# Shaping an antibody against a PqqD family protein

The target is a PqqD family protein from Knoellia sinensis: MMFRVPDSVAYDVIEADSDHGIGSQAGAAETVYLLSLPDGVPLVLSGMGAILWLLAAEGVTDVASAVASATGESVGSIEPLIRDYLESLVADGLLEHRPV

The starting antibody Fv, numbered sequentially along each chain: VH: QVQLVQSGAEVKKPGASVKLSCKASGFTFTNSIISWVRQAPGQGLEWMGEIYVDDGNTNYAQKFQGRVTITADTSTSTAYMELSSLRSEDTAVYYCARADIKPSFPGFFMYIPGFDSWGQGTLVTVSS VL: DIQMTQSPSSLSASVGDKVTITCHASQGIMKALAWYQQKPGKAPKPLIYAASRLQSGVPSRFSGGGSGADYTLTISSLQPEDFATYYCQQGYDPPFTFGQGTKVEIK

Predicted starting complex, target first:
């Protein structure tokens, strides 16, 4: 299933300050800031939630398979959680389904 | 109801450390980001850092890097802030404050910016 | 770091007056703006989140607005319990900085 960012959603990818953060690790930790225009509330995604939104926003065909490949997790163990999360973002208007 | 109850006032000498506590009740502690904010006498509010209670990740303001450590104990629903190498300019009221993470899956952090609950504050006095 | 500048630093007003406080961010913050009320010796009280949304239990005489870098807090008819110091805070990019405060005093 493919997704895209609705035209009404503004976003920014905000990198934690890796030069200065004690809790930061090597490489950038990404935070995604979302705002549905014109009257939505700002919403912050971080951790795995930010990564999943970014993969979906890029139009990755199968987000669960991409994550399974990258992490070594089985697709079956993570797919239901990822699907439920991404569908919750669709319900909130932060993603929309894209015809395949 | 959401509550954050902080430990009592502290008096410290320069060079010492202080560790403050912030006990949470009325919400799922792991569904929160706990920040520490201080206010020197007659001054404004200053954000020091935060902890994502679910996974223990922390972010600190650069000004406090190397001196501040924020932790959380999920078994007691308590956040802690330790500030080391105290100076007289660290005299302030220290607050803990909560940002609510929307109920979701572990490691999937989604929240609205801002604090919806504050502790009562803890006065730390640093003097010779 | 994002600098937050409130205006005015203080004001005197009477009960029933309309009060407007402004908050300017040194860059756009995508409505990640909160307002707090603080009385002497007390913790800050949340008033507004997301620039314009009232926290639970906050009277409807309080309202917030703005976008980009410029935001306002309005009290439509000042009440005796509203004399306090008000702070804005950006929640966009850490450190999550506050404005310097606006003290609202009785005239």
């Amino acid at each position: 299933m493919m997704f895209r960012v609705p035209d009404s959603v503004a976003y920014d990818v905000i990198e934690a300050d890796s030069d200065h953060g004690i809790g930061s690790q090597a490489g950038a930790a990404e935070t995604v800031y979302l705002l549905s225009l014109p009257d939505g509330v700002p919403l912050v995604l971080s951790g795995m939630g930010a990564i999943l939104w970014l993969l979906a926003a890029e139009g990755v065909t199968d987000v669960a398979s991409a994550v399974a490949s990258a992490t070594g997790e089985s697709v079956g163990s993570i797919e239901p959680l990822i699907r439920d999360y991404l569908e919750s973002l669709v319900a909130d208007g932060l993603l929309e389904h894209r015809p395949v | 109801q959401v509550q954050l109850v902080q430990s009592g006032a502290e008096v410290k000498k320069p060079g010492a450390s202080v560790k403050l506590s912030c006990k949470a009740s009325g919400f799922t502690f792991t569904n929160s980001i706990i920040s520490w904010v201080r206010q020197a006498p007659g001054q404004g509010l200053e954000w020091m850092g935060e902890i994502y209670v679910d996974d223990g990740n922390t972010n600190y303001a650069q000004k406090f890097q190397g001196r501040v450590t924020i932790t959380a104990d999920t078994s007691t629903s308590t956040a802690y802030m330790e500030l080391s190498s105290l100076r007289s300019e660290d005299t302030a009221v220290y607050y803990c404050a909560r940002a609510d993470i929307k109920p979701s899956f572990p490691g999937f952090f989604m929240y609205i910016p801002g604090f919806d609950s504050w502790g009562q504050g803890t006065l730390v006095t640093v003097s010779s | 770091d994002i600098q937050m500048t409130q205006s005015p630093s203080s004001l005197s007003a009477s009960v029933g007056d309309k009060v407007t406080i402004t908050c300017h961010a040194s860059q756009g913050i995508m409505k990640a703006l909160a307002w707090y009320q603080q009385k002497p010796g007390k913790a800050p009280k949340p008033l507004i989140y997301a620039a314009s949304r009232l926290q639970s239990g906050v009277p409807s005489r309080f309202s917030g607005g703005g976008s980009g870098a410029d935001y306002t807090l309005t009290i439509s008819s000042l009440q005796p319990e509203d004399f306090a110091t008000y702070y804005c805070q950006q929640g966009y990019d850490p450190p999550f900085t506050f404005g310097q405060g606006t003290k609202v005093e009785i005239k």

All structures and binding outcomes here come from computation, and none has been measured.

## The CDR3 loops and their neighbors

What do heavy F109Y/light G91L do? Heavy F109 rests on target S46 and shares a backbone hydrogen bond with it, while light G91 grazes target Y33.

Result: Predicted binding is improved, and this candidate becomes the incumbent, the design on which further mutations are made. Heavy Y109 keeps the same contacts, light L91 gains a backbone hydrogen bond to target Y33, and light R53 loses its bond to target D39. The new bond may help, but neither mutation is tested alone.

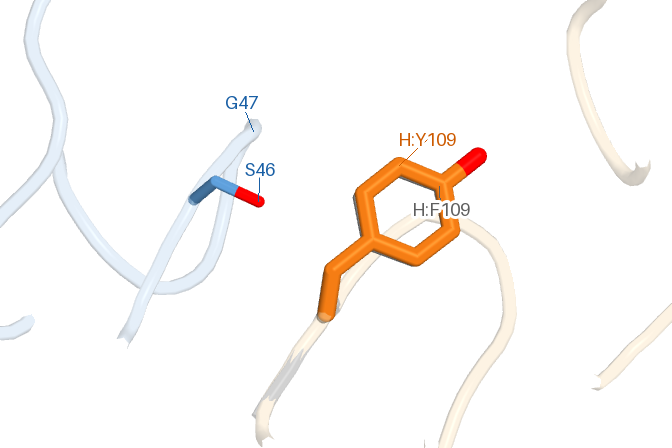
Heavy F109Y, with the old side chain gray, the new one orange, and target S46 and G47 blue. These views use one predicted model apiece and draw its polar contacts as dashes; the text follows the consensus of the predictions, so the two can differ.

What about heavy Y109N with light A32V/Y92N? Heavy Y109 lies on target S46 and light A32 on target Y33. Light Y92 touches target I14 and Y33 and hydrogen-bonds to D12 and Y33.

Result: Predicted affinity is far lower. No reliable pose emerges, so blaming the loss of two aromatic rings is only a guess.

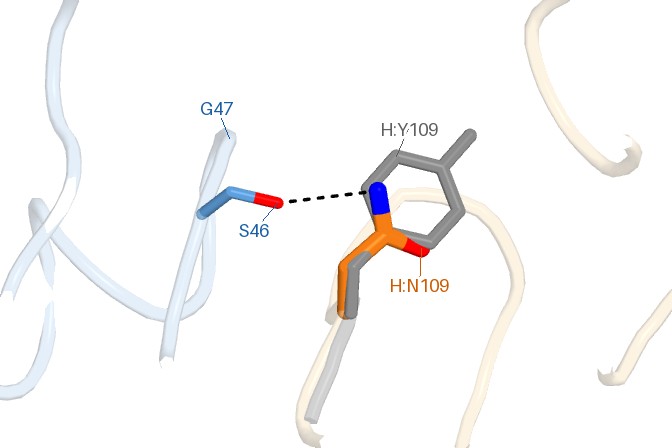
Heavy Y109N beside target S46 and G47.

Do faint contacts matter? Heavy N57S/light F96V shrinks residues that only brush target S24 and Y33, respectively.

Result: The modelled interaction gets weaker. Both contacts fade and heavy Y52 loses its hydrogen bond to target S46, although light R53 regains its bond to target D39. The smaller side chains may support neighboring loops less well.

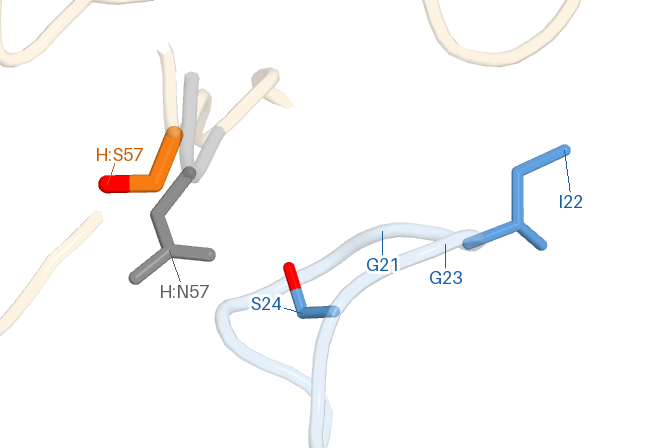
Heavy N57S with target G21 through S24.

How does heavy N57Q with light A50G/Y92R fare? Heavy N57 skims target S24, light A50 sits against target V41 and P42, and light Y92 engages target D12, I14 and Y33.

Result: The set is computed to be unfavorable. Light R92 forms a salt bridge with target D12 but leaves I14, light G50 hardly reaches its partners, and heavy Q57 makes no lasting contact. The charge pair probably cannot repay the lost packing.

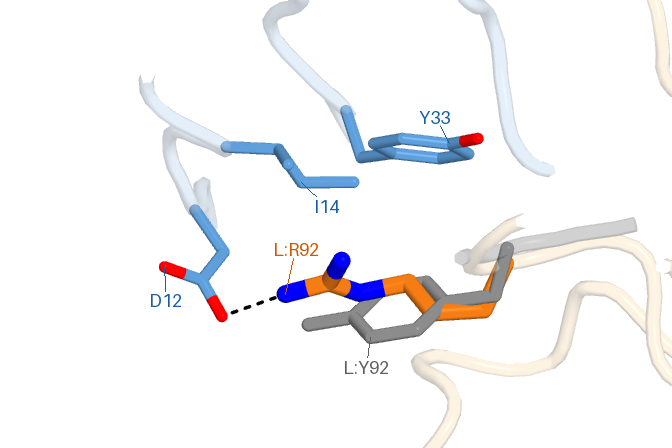
Light Y92R with target D12, I14 and Y33.

## The light chain face and heavy CDR2

What follows from heavy T58I with light K31Y/R53K? Heavy T58 grazes target H20 and G21. Light K31 lies against target L35 and P42 and bonds to the P38 backbone, while light R53 touches target V41.

Result: Predicted binding is greatly reduced. Both light positions keep their packing, but the bond to target P38 disappears, and the heavy chain loses contact at target S46 and L81. Tyrosine may be unable to reach the carbonyl that flexible lysine finds.

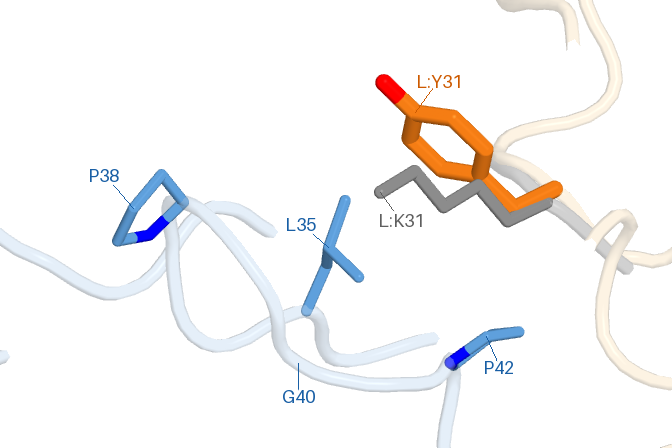
Light K31Y with target L35, P38 and P42.

And heavy T58L with light M30Y/L91Y? Heavy T58 is near target H20 and G21. Light M30 nestles among target A10, Y11, D12, Y33 and L35, and light L91 has its backbone bond to target Y33.

Result: The combination is predicted to be very harmful, and its placement is uncertain. Rigid rings may fit poorly where aliphatic side chains sat.

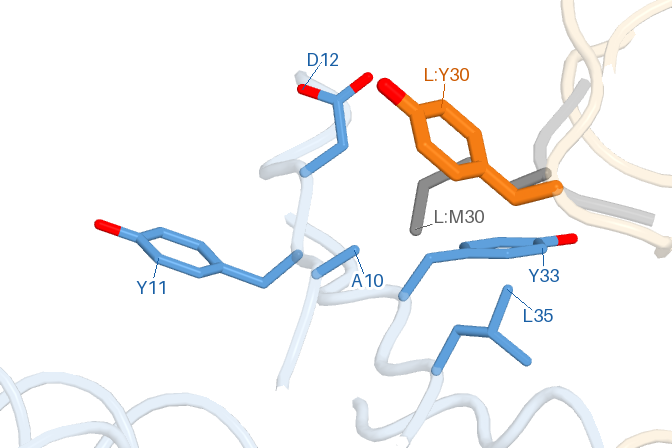
Light M30Y amid target A10, Y11, D12, Y33 and L35.

What happens with heavy N57S/light P94R? The asparagine brushes target S24, and the proline has no stable target contact.

Result: Predicted binding is essentially unchanged, and the incumbent stays. Light R94 just reaches target T31. Heavy Y52 again loses its bond to target S46, so that bond seems dispensable, and light F96V becomes the likelier cause of the earlier decline with heavy N57S.

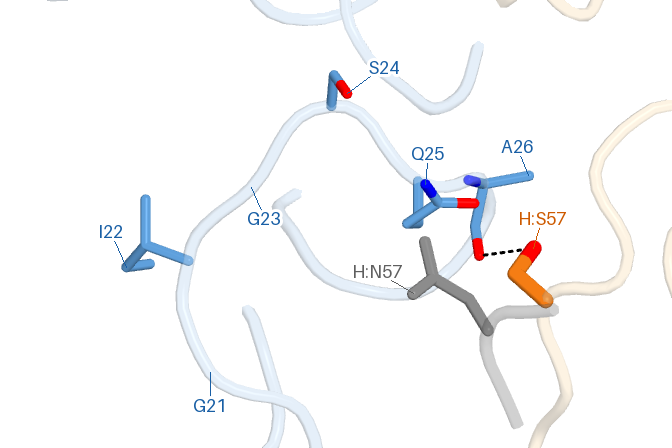
Heavy N57S with target G21 through A26.

## Around the target's strands

Heavy Y111 lies on target V44, pairing backbone to backbone, and heavy P113 covers target P42 and V44. What does heavy Y111V/P113F do?

Result: The modelled interaction gets much weaker, with no dependable pose. Backbone pairing may rely on side chains to hold the loop in shape.

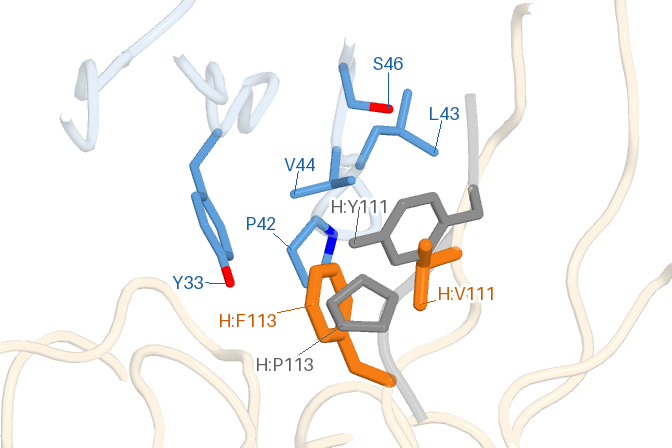
Heavy Y111V/P113F with target Y33, P42, L43, V44 and S46.

How about heavy T58K/Y111I, changing the residue that skims target H20 and G21 and the one paired with target V44?

Result: Predicted affinity is much lower, and the complex cannot be placed with confidence. Isoleucine, like valine, suits strands, so strand preference alone seems insufficient here.

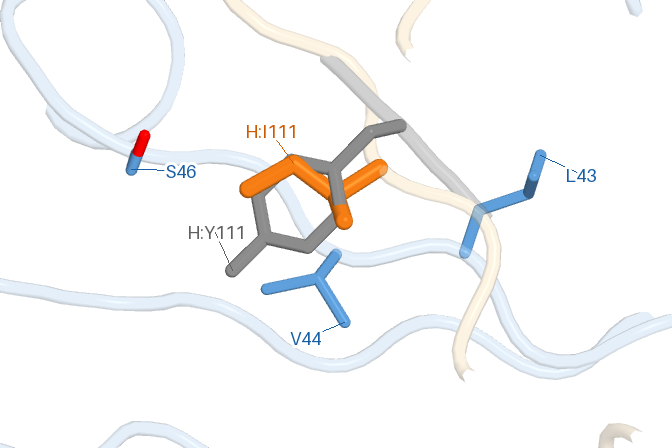
Heavy Y111I beside target L43, V44 and S46.

What if the ring stays, in heavy Y111F/light A32L? The old residues lean on target V44 and Y33, respectively.

Result: This is computed to be strongly unfavorable, leaving no trustworthy contacts to inspect. The missing hydroxyl could matter, or leucine could crowd a space suited to alanine.

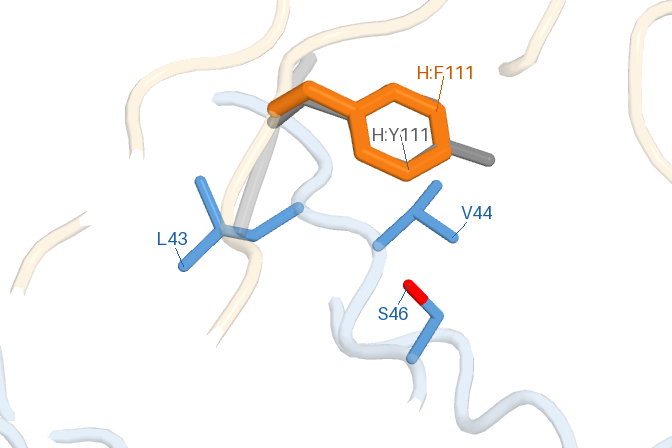
Heavy Y111F beside target L43, V44 and S46.

Heavy Y52 and Y109 both bond to target S46, and light L91 to target Y33. What comes of heavy Y52W/Y109T with light L91F?

Result: Predicted binding is sharply reduced, and no clear pose is found. Added bulk at two sites or the ring lost at the third might be responsible.

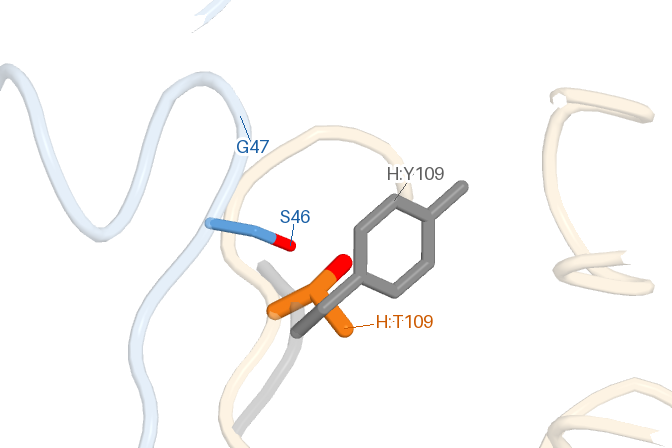
Heavy Y109T with target S46 and G47.

What does light L91Y/D93N do, given that the leucine bonds to target Y33 and the aspartate only grazes target I14?

Result: The pair is predicted to be very harmful, with the pose unresolved. Every candidate with a ring at light 91 has fared this way, which suggests limited room.

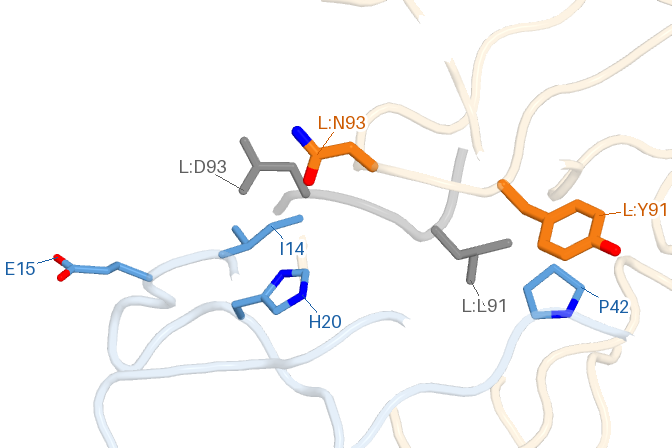
Light L91Y/D93N with target I14, E15, H20 and P42.

## The helical patch and the loops across the interface

Heavy F105 lies against target L81, D84 and Y85, and light Y92 meets target D12, I14 and Y33. How does heavy F105L/light Y92W compare?

Result: Predicted affinity is far lower. Heavy L105 touches only target L81, while light W92 loses the hydrogen bond to target D12 and the contact with I14. Tyrosine's hydroxyl and size plausibly suit that site, though the heavy chain's lost ring may also count.

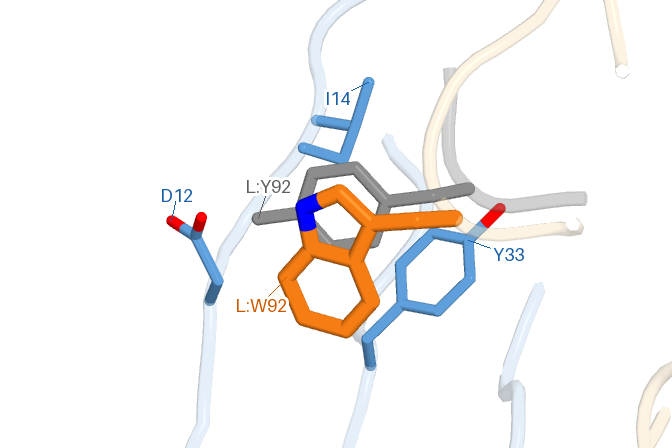
Light Y92W with target D12, I14 and Y33.

What if two prolines go, in heavy P113M/light P95N? The first rests on target P42 and V44, and the second has no regular target partner.

Result: The pair is predicted to be harmless, but the incumbent stays. The pose shifts, leaving heavy M113 grazing target V41. Heavy F108 takes over the backbone bond to target S46, and heavy Y109 moves onto target L43 and L45, which may compensate.

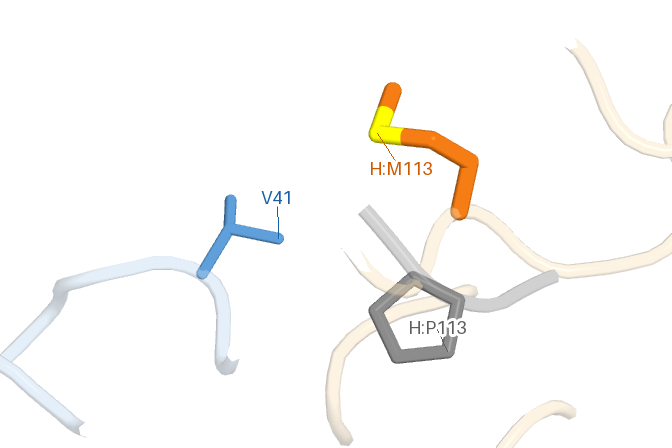
Heavy P113M near target V41, with the old binder laid onto the new pose.

What about heavy Y52Q/light F96L? The tyrosine hydrogen-bonds to target S46, and the phenylalanine brushes target Y33.

Result: The modelled interaction gets far weaker and has no settled geometry. Such modest contacts hardly explain this, so perhaps the rings brace the antibody's own loops.

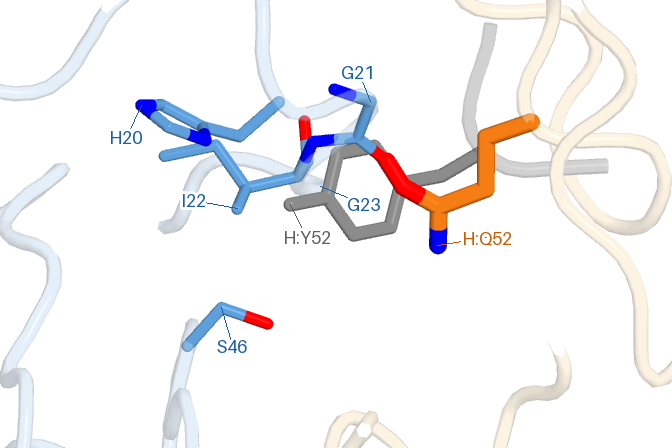
Heavy Y52Q with target H20 through G23 and S46.

Heavy Y109 pairs with target S46, while light K31 reaches target L35, P38 and P42. What is the effect of heavy Y109M/light K31W?

Result: It is computed to be highly unfavorable, without a credible pose. Losing either the ring or the lysine's amine could be costly.

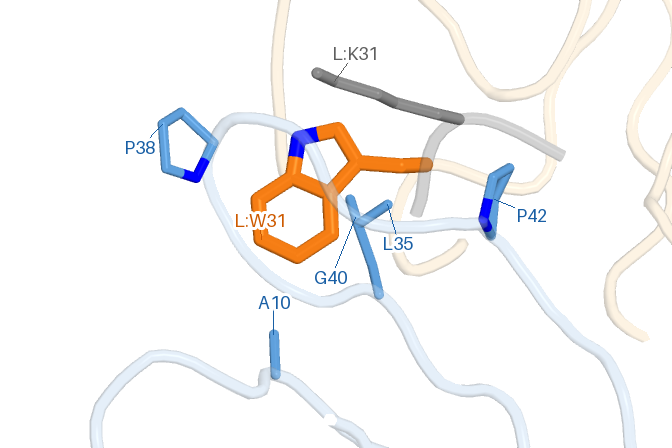
Light K31W with target A10, L35, P38 and P42.

What does heavy P103I/F105Y bring? The proline makes no persistent target contact, and the phenylalanine covers target L81, D84 and Y85.

Result: Predicted affinity is much higher, and this candidate is the new incumbent. Heavy I103 has no steady partner, heavy Y105 retains only target L81, and heavy Y52 adds packing against target S46. These contacts do not explain so large a gain; a change in the loop's preferred shape might.

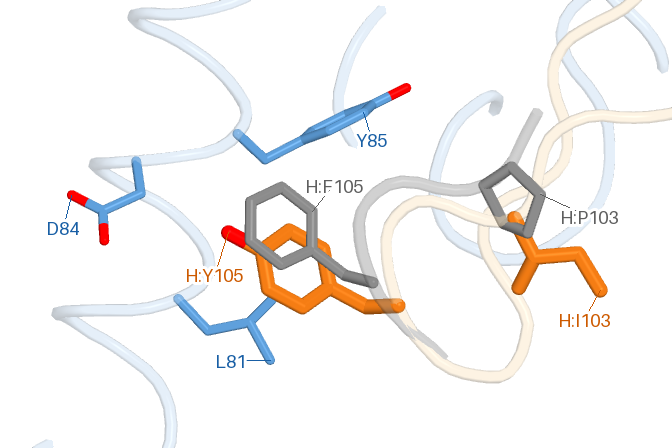
Heavy P103I/F105Y with target L81, D84 and Y85.

And heavy A99T/G114S with light F96Y? Neither heavy residue steadily touches the target, and light F96 only skims target Y33.

Result: The set is predicted to be helpful and joins the incumbent. Contacts at all three positions stay as they were. The added hydroxyls may stabilize the loops, but no single mutation can be credited.

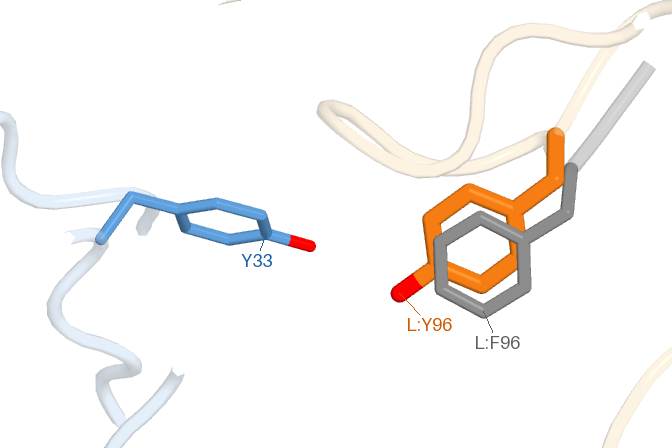
Light F96Y beside target Y33.

## The whole interface

The best design carries heavy A99T/P103I/F105Y/F109Y/G114S and light G91L/F96Y. Its predicted binding is greatly improved over the start, and its interface is modelled with confidence.

Its sequence: VH: QVQLVQSGAEVKKPGASVKLSCKASGFTFTNSIISWVRQAPGQGLEWMGEIYVDDGNTNYAQKFQGRVTITADTSTSTAYMELSSLRSEDTAVYYCARTDIKISYPGFYMYIPSFDSWGQGTLVTVSS VL: DIQMTQSPSSLSASVGDKVTITCHASQGIMKALAWYQQKPGKAPKPLIYAASRLQSGVPSRFSGGGSGADYTLTISSLQPEDFATYYCQQLYDPPYTFGQGTKVEIK

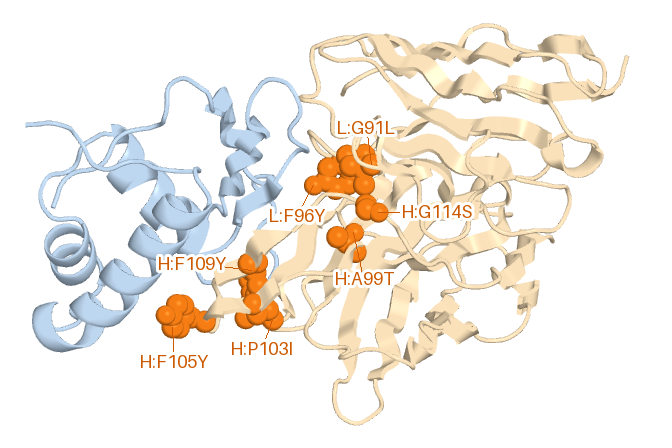
The final complex, with the target pale blue, the binder pale orange, and side chains that differ from the start as orange spheres.

What does this target want? The predictions favor a heavy CDR3 whose G107, Y109 and Y111 make backbone bonds to target M48, S46 and V44. Hydrophobic packing surrounds them: heavy F108 sits among target M48, G49, L52, L81 and Y85, while heavy M110, I112 and P113 cover target V41 through L45. Tyrosine is favored at heavy 52, 109 and 111, and at 105 together with isoleucine at 103.

On the light chain, they favor flexible M30 against target A10 through D12, K31 bonding to target P38, small alanines at 32 and 50, leucine at 91 and a ring at 96. Light Y92 serves both polar target D12 and nonpolar I14.

Candidates are predicted to lose affinity when they place rings at light 30, 31 or 91, enlarge light A32, remove the ring at heavy 109 or light 96, or replace heavy Y52, T58 or Y111 or light Y92. These mutations always come with others, so each warning is an inference.